Side-chain swaps in a minibinder for a TonB C-terminal domain-containing protein

The target is a TonB C-terminal domain-containing protein from an unclassified Sphingomonas.

Target sequence: MGQSAPVPIDPASWITHDDYPAEALTKNLAGTVELAFSVDPAGRATGCSIVISSGSTILDDAACNAMIPRARFEPARDASGKAVAGTSPRRVRWTLPSTVASPAPAHSFALIEQLTFDGDGKIVGCTGRASGDIGAEMPACLRVGDSLAVSQFMTGRYRNGVATRMVTQIVEGDTMPLNAPTSDVPPNWTVERSFTLQPDGVVADCSQRESGKGIVPCETGRSYAPPLDGRPHRVSYETRWAFQPAK

Starting binder sequence: MKEFLEKLSKNMTIEQKLAALDIISNYLWENLDDYFPSFDDFDKMVKYMYAIVFKKEGEIPVRPKKPR

Modelled complex:
Amino acid sequence: MGQSAPVPIDPASWITHDDYPAEALTKNLAGTVELAFSVDPAGRATGCSIVISSGSTILDDAACNAMIPRARFEPARDASGKAVAGTSPRRVRWTLPSTVASPAPAHSFALIEQLTFDGDGKIVGCTGRASGDIGAEMPACLRVGDSLAVSQFMTGRYRNGVATRMVTQIVEGDTMPLNAPTSDVPPNWTVERSFTLQPDGVVADCSQRESGKGIVPCETGRSYAPPLDGRPHRVSYETRWAFQPAK
Amino acid sequence: MKEFLEKLSKNMTIEQKLAALDIISNYLWENLDDYFPSFDDFDKMVKYMYAIVFKKEGEIPVRPKKPR
């Protein structure tokens, strides 16, 4: 029967992007610091020590200085339930934007999602499912709550209804899973893009087609990390949109 | 989203989890205007992803604000 440890309350809020030291930005400093907070019986941090340095005293000090006044805990408790002093570890990872290219498309996949729009054109709901290996692809449902989240080609068109988005990625030499999602709703809008992913990760022979416009400019400036097998791959990417208005 | 992030973290080492989160975070950073109305929303999403992947022992990521 041991004493409980302090429980942090919303620790992600204790430090923000505004706390990144200007000197560290100038010197391109980054790293992970492990701190230990001394926590009193009221749940407040009374001290902060460096357990494992980030490699930079500037970043180490910045983490402690930012977090001490903001840190809040449910305090440690003894066997009788009385609040007591304790310690609480915390790791802060100071991260700079990276020039690391996105992972090369390696797998075929499909996804379908449905976005619900209110009368003002705000996305108020989203459901989705996918098959295959998504890899580093992000779910499109991240856009919920955005008042201008409709893409530049759909801004203002969707109100009081449901938009269905279907994405299909085909990578040459990779098999699409048999359980790929489908929809019986006819598409209103389709964008098709295909390109060759070169062994060095550069996009070549890119073509793009949009419903109602035909051939359009293709985004050829994007580069990926080199494909793991070092061989060129043809990649096709199709997005279909359909809209069903509410009564 | 939670289920996707939990799948991502399954059978991964701590270093693999960090690398995957860096890749995802950098992708969102480079496409910030397509996914988020503000940098604060991006910051919250990155912190949320760390919390899901590392559960109670997650580290707190801090990235500088850089307008495009």
């Amino acid at each position: 029967m041991g004493q409980s440890a302090p429980v942090p309350i919303d620790p992600a809020s204790w430090i923000t992007h505004d706390d990144y030291p200007a000197e560290a930005l100038t010197k391109n400093l980054a790293g992970t610091v492990e701190l230990a907070f001394s926590v009193d019986p009221a749940g407040r941090a009374t001290g902060c020590s460096i357990v494992i340095s980030s490699g930079s005293t500037i970043l180490d000090d910045a983490a402690c200085n930012a977090m001490i006044p903001r840190a809040r805990f449910e305090p440690a408790r003894d066997a009788s339930g009385k609040a007591v002093a304790g310690t609480s570890p915390r790791r802060v990872r100071w991260t700079l934007p990276s020039t690391v290219a996105s992972p090369a498309p390696a797998h075929s996949f499909a996804l379908i999602e449905q976005l619900t729009f209110d009368g003002d054109g705000k996305i108020v709901g989203c459901t989705g499912r996918a098959s295959g290996d998504i890899g580093a692809e992000m779910p499109a449902c991240l856009r919920v709550g955005d008042s201008l989240a409709v893409s530049q080609f759909m801004t203002g068109r969707y109100r009081n209804g449901v938009a269905t988005r279907m994405v299909t990625q085909i990578v040459e030499g990779d098999t699409m899973p048999l359980n790929a999602p489908t929809s019986d709703v006819p598409p209103n809008w389709t964008v098709e893009r295909s390109f060759t992913l070169q062994p060095d990760g550069v996009v070549a022979d890119c073509s793009q087609r949009e419903s109602g416009k035909g051939i359009v400019p293709c985004e050829t400036g994007r580069s990926y990390a080199p494909p793991l097998d070092g061989r060129p791959h043809r990649v096709s990417y199709e997005t279909r949109w359909a809209f069903q208005p509410a009564k | 989203m939670k289920e996707f992030l939990e799948k991502l973290s399954k059978n991964m080492t701590i270093e693999q989890k960090l690398a995957a989160l860096d890749i995802i975070s950098n992708y969102l950073w480079e496409n910030l205007d397509d996914y988020f109305p503000s940098f604060d929303d991006f910051d919250k999403m990155v912190k949320y992803m760390y919390a899901i992947v590392f559960k109670k022992e997650g580290e707190i990521p801090v990235r500088p604000k850089k307008p495009r």

All structures and binding outcomes here are predicted by computation, not measured in a laboratory.

Problem: Round 1 makes the swap Asp22Leu in the starting design, our initial reference. Binder Asp22, in helix 2, forms a salt bridge with target Arg93. Does the variant outperform the reference?

Solution: No, it is predicted to underperform. Its placement on the target is uncertain, but leucine cannot pair with arginine's positive charge, which likely explains the loss.

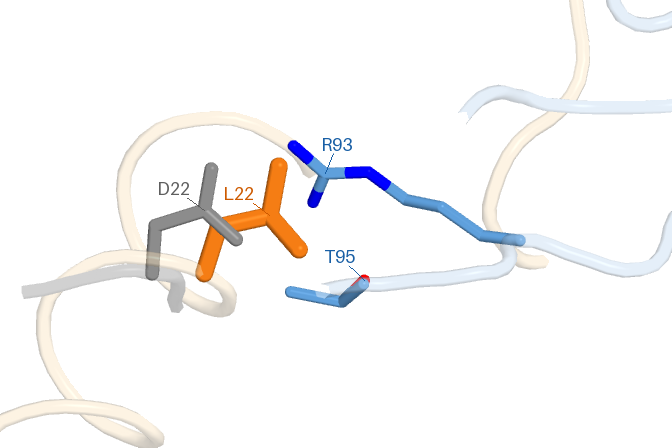
Asp22Leu overlaid on the earlier pose, with the old side chain gray, the new one orange, and target Arg93 and Thr95 blue. Each close-up shows one of several predicted models, with close polar atoms joined by dashes; the discussion ignores those that don't recur across predictions.

Problem: Round 2 tries Lys47Ile in helix 3. Binder Lys47 rests against target Ala12 and hydrogen-bonds to the backbone of Ala12 and Ile15. Does the variant hold the target more tightly?

Solution: Seemingly not; its predicted grip loosens greatly. No reliable pose emerges. Isoleucine lacks lysine's reach and its amino group, so losing those hydrogen bonds is the probable cause.

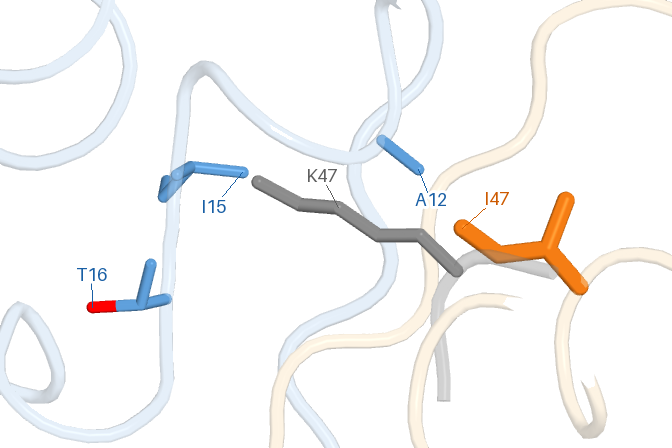
Lys47Ile beside target Ala12, Ile15 and Thr16.

Problem: Round 3 changes binder Lys47, bonded to the target backbone, along with Lys65, a loop residue lying against target His17. What happens to binding with Lys47Ile + Lys65Arg?

Solution: Predicted binding gets much weaker, and the new contacts cannot be assigned. Lys47Ile is very costly alone, so this says little about arginine at position 65.

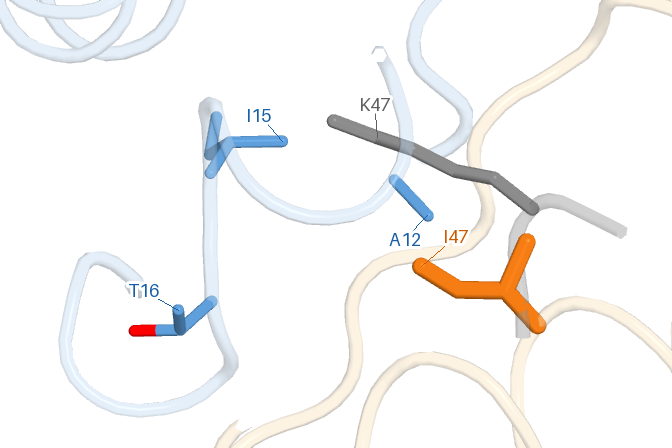
The Lys47Ile swap of round 3, with target Ala12, Ile15 and Thr16.

Problem: In round 4, binder loop residue Pro64 starts out nestled among target Tyr20, Leu25, Leu96 and Pro97. Quick check on Pro64Ile: gain, loss, or wash?

Solution: A predicted loss, with no dependable pose. Isoleucine is also hydrophobic, which suggests that this patch needs proline's compact ring or its restraint on the backbone.

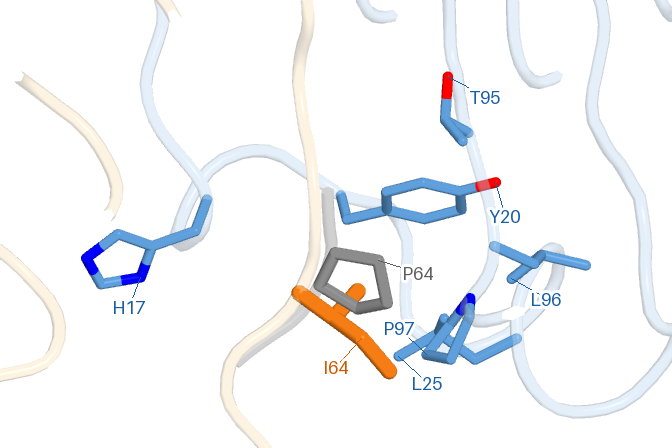
Pro64Ile overlaid on the earlier pose, with target His17, Tyr20, Leu25, Thr95, Leu96 and Pro97.

Problem: Round 5 tries Tyr50Arg. Binder Tyr50, in helix 3, hydrogen-bonds to target Arg93. Does this variant outperform the reference?

Solution: No, they are predicted to perform alike. Arg50 bonds to the backbone of target Ala12 and Ile15, and the pose shifts. Binder Glu15 replaces Asp22 as the partner of Arg93, while binder Trp29 and Phe39 lose packing contacts. Gains and losses plausibly cancel.

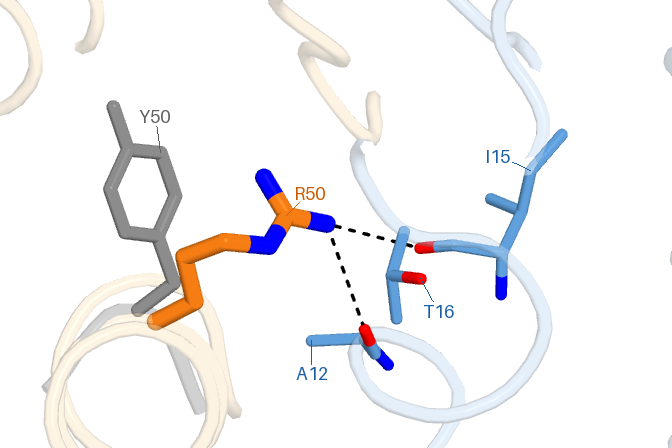
Tyr50Arg near target Ala12, Ile15 and Thr16, with the old binder overlaid on the new pose.

Problem: Round 6 tries Val62Leu. Binder Val62, in the strand, fits against target Ile15 and Trp94 while its backbone pairs with that of Arg93 and Thr95. Does the variant hold on more tightly?

Solution: Seemingly not; its modelled grip loosens, and its position is unclear. Leucine is longer and less suited to strands, so it may disturb both packing and backbone pairing.

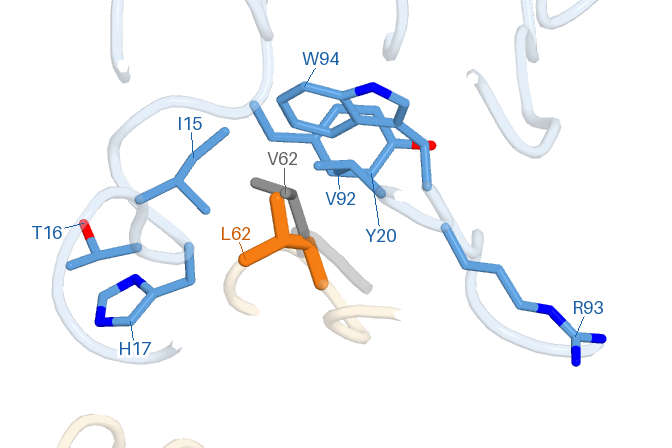
Val62Leu among target residues including Ile15, Arg93 and Trp94.

Problem: Round 7 stays with binder Val62, next to target Ile15 and Trp94. What happens if we go with Val62His?

Solution: Computed binding gets weaker, again without a trustworthy pose. Both a nonpolar and a polar replacement fall short, and both are larger than valine, so space is probably tight.

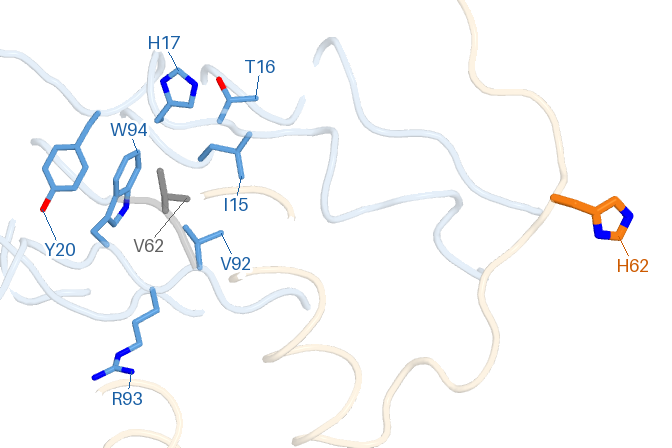
Val62His overlaid on the earlier pose, with target residues including Ile15, Tyr20 and Trp94.

Problem: Round 8 concerns binder Asn26, which lies in helix 2 against target Ser98. Is Asn26Asp a gain, a loss, or a wash?

Solution: A predicted gain, and this variant becomes the reference. Asp26 has no steady target contact, so local interactions do not explain it. The pose shifts: binder Glu15 takes over target Arg93 from Asp22, binder Tyr35 meets target Val150, and binder Asp43 hydrogen-bonds to target His17. Binder Trp29 and Phe39 lose their packing. Added negative charge may suit this arginine-bearing surface.

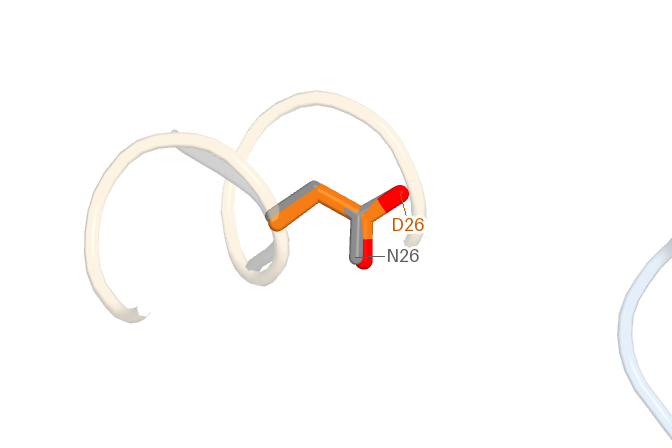
Asn26Asp with the old binder overlaid on the new pose and no target residue near enough to draw.

Problem: Round 9 tries Met1Asp + Ile60Phe. Binder Met1 grazes target Gln152. Binder Ile60, in the strand, sits against target Ala12 and Ile15 and pairs with the backbone of Arg91 and Arg93. Does the variant outperform the reference?

Solution: No, it is predicted to underperform by a wide margin and cannot be placed reliably. A bulky ring at position 60 could pry the paired strands apart, though neither swap is tested alone.

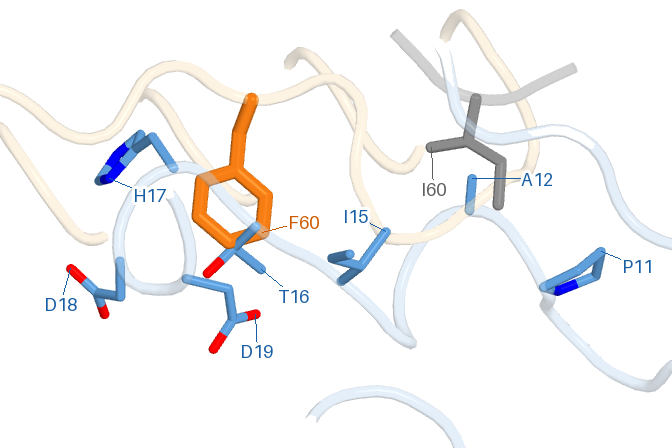
Ile60Phe overlaid on the earlier pose, with target residues including Pro11, Ala12 and Ile15.

Problem: Round 10 tries Leu18Glu + Glu59Ile. Binder Leu18, in helix 2, brushes target Thr95, and binder loop residue Glu59 forms salt bridges with target Arg91 and Arg93. Does the variant hold on more tightly?

Solution: Seemingly yes, by prediction, and both swaps join the reference. Ile59 lies against Arg91, while Glu18 forms a salt bridge with Arg93. Binder Asp22 regains its bridge to that arginine as Glu15 lets go. Helix 2 may be a better place for the negative charge, but the credit belongs to the pair.

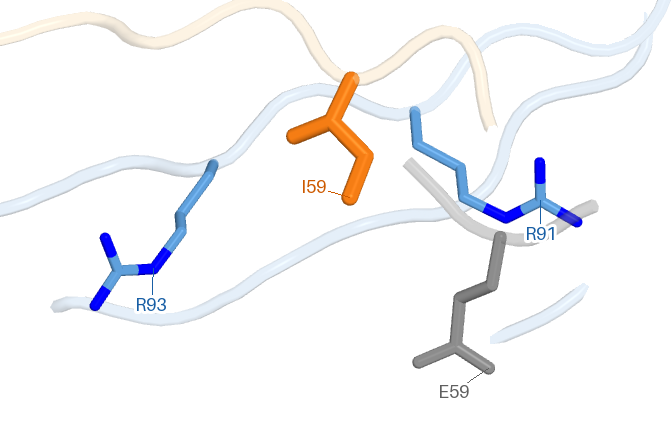
Glu59Ile near target Arg91 and Arg93, with the old binder overlaid on the new pose.

Problem: In round 11, Met1 at the binder's tip starts against target Gln152 and Phe153. What happens to binding with Met1Phe?

Solution: Nothing really; the prediction is roughly unchanged, and the reference stays. Phe1 only skims target Met138 and Leu142, suggesting that this end contributes little.

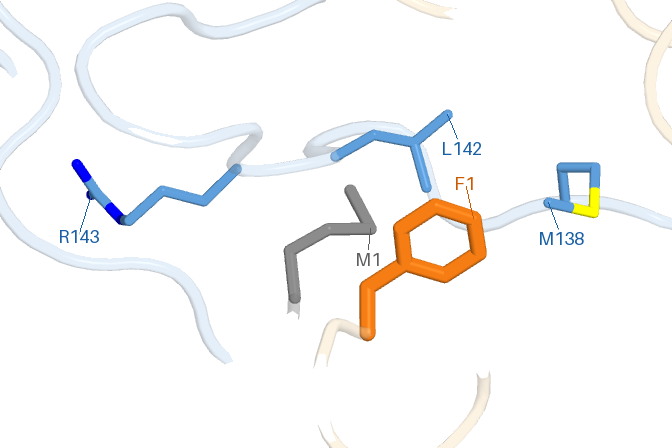
Met1Phe near target Met138, Leu142 and Arg143, with the old binder overlaid on the new pose.

Problem: Round 12 turns to binder Phe39, in helix 3, which leans on target His17. Quick check on Phe39Asn: gain, loss, or wash?

Solution: A computed gain, carried into the reference. Asn39 still touches His17. Binder Asp26 and Trp29 now meet target Ser98 and Pro97 respectively, and binder Lys65 forms a salt bridge with target Asp18, although binder Glu57 and Arg68 lose contacts. The smaller, polar side chain may let the surrounding interface settle better.

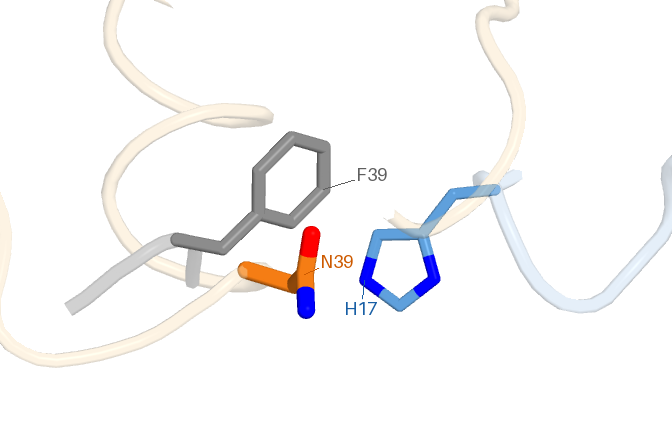
Phe39Asn beside target His17.

Problem: Round 13 tries Tyr35Glu. Binder Tyr35, in helix 2, hydrogen-bonds to the backbone of target Met138 and rests on Arg143. Does the variant outperform the reference?

Solution: No, they perform alike in the model, so tyrosine stays. In a shifted pose, Glu35 hydrogen-bonds to target Tyr158 and, through its backbone, Arg157, and touches Trp189 and Trp241. One set of contacts apparently substitutes for another.

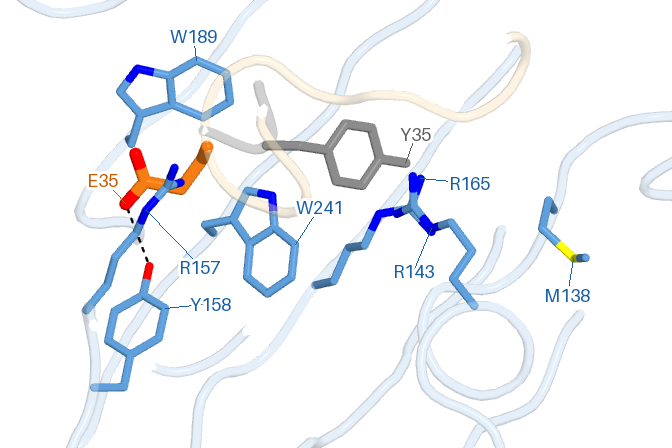
Tyr35Glu with target residues including Met138, Arg143, Arg157, Tyr158, Trp189 and Trp241.

Problem: Round 14 tries Arg63Tyr. Binder loop residue Arg63 makes only glancing contact with target His17, Tyr20 and Thr95 through Pro97. Does the variant hold on more tightly?

Solution: Seemingly not; its predicted grip stays similar, and the swap is not kept. Tyr63 settles against Thr95 and Pro97, perhaps too superficially to matter.

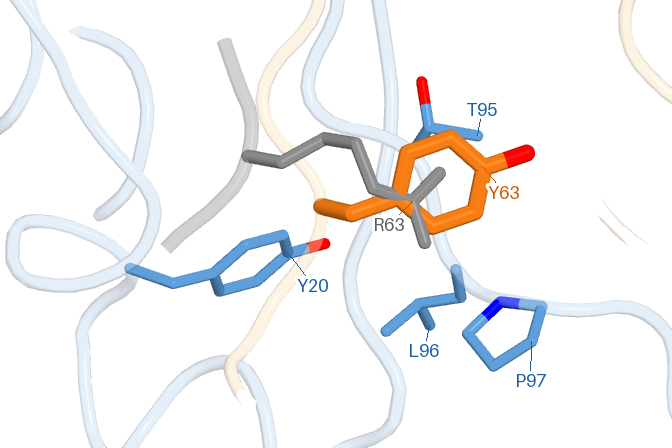
Arg63Tyr beside target Tyr20, Thr95, Leu96 and Pro97.

Problem: Round 15 changes binder Asp43, in helix 3 against target His17, together with the binder's loosely engaged Arg63. What happens with Asp43Glu + Arg63Tyr?

Solution: Expected binding is roughly unchanged, and neither swap is kept. Tyr63 sits as before. The longer Glu43 reaches target Thr16 and bonds to the backbone of His17, but binder Asn39 leaves His17 and binder Tyr27 loses its bond to target Met138, possibly an even trade.

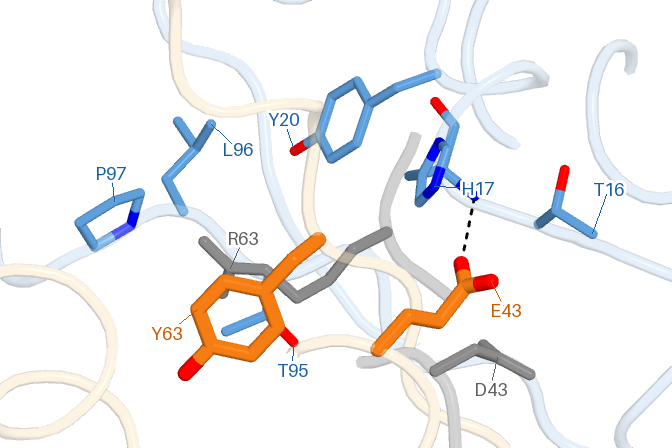
Asp43Glu + Arg63Tyr with target Thr16, His17, Tyr20, Thr95, Leu96 and Pro97.

Problem: Round 16 involves binder Leu8, in helix 1 with no lasting target contact, and Arg63, which skims the target around Thr95. Is Leu8Trp + Arg63Tyr a gain, a loss, or a wash?

Solution: A predicted wash, leaving the reference in place. Tyr63 again meets target Thr95 and Pro97, while Trp8 finds no steady partner, so its extra bulk likely adds nothing.

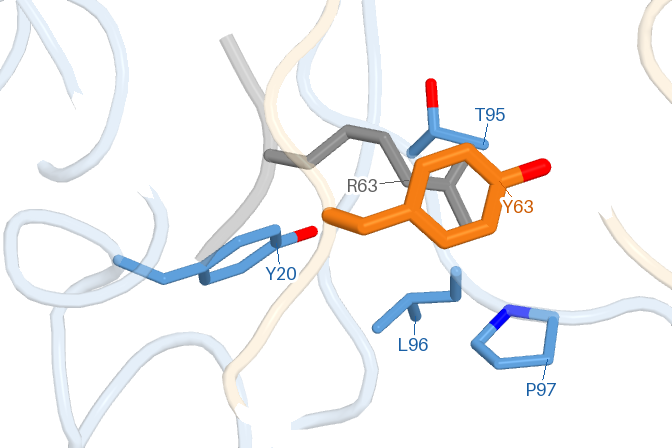
The Arg63Tyr swap of round 16, with target Tyr20, Thr95, Leu96 and Pro97.

The best design of the series carries Leu18Glu + Asn26Asp + Phe39Asn + Glu59Ile. It is predicted to bind far better than the start, with a confidently modelled interface.

Final binder sequence: MKEFLEKLSKNMTIEQKEAALDIISDYLWENLDDYFPSNDDFDKMVKYMYAIVFKKEGIIPVRPKKPR

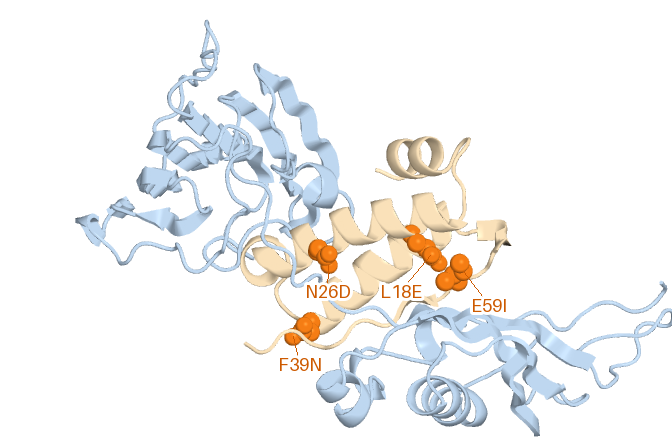
The final complex, with the target pale blue, the binder pale orange and side chains that differ from the start as orange spheres.

The predictions favor a binder strand that pairs with the target backbone from Arg91 to Thr95, with branched, nonpolar Ile60 and Val62 against the target's hydrophobic surface and Pro64 just beyond. They also favor a long hydrogen-bond donor, lysine, at binder position 47, reaching the backbone of target Ala12 and Ile15.

Around that core, they favor acidic binder residues at 18 and 22 facing target Arg93, with Glu18 tested only alongside Ile59. Aspartate is preferred at binder position 26, and the small, polar asparagine at 39, beside target His17. Extra aromatic bulk at binder positions 1, 8 and 63 brings no predicted benefit. The changes to avoid are hydrophobic replacements for Asp22 or Lys47, loss of Pro64, and larger side chains at 62 and probably at 60.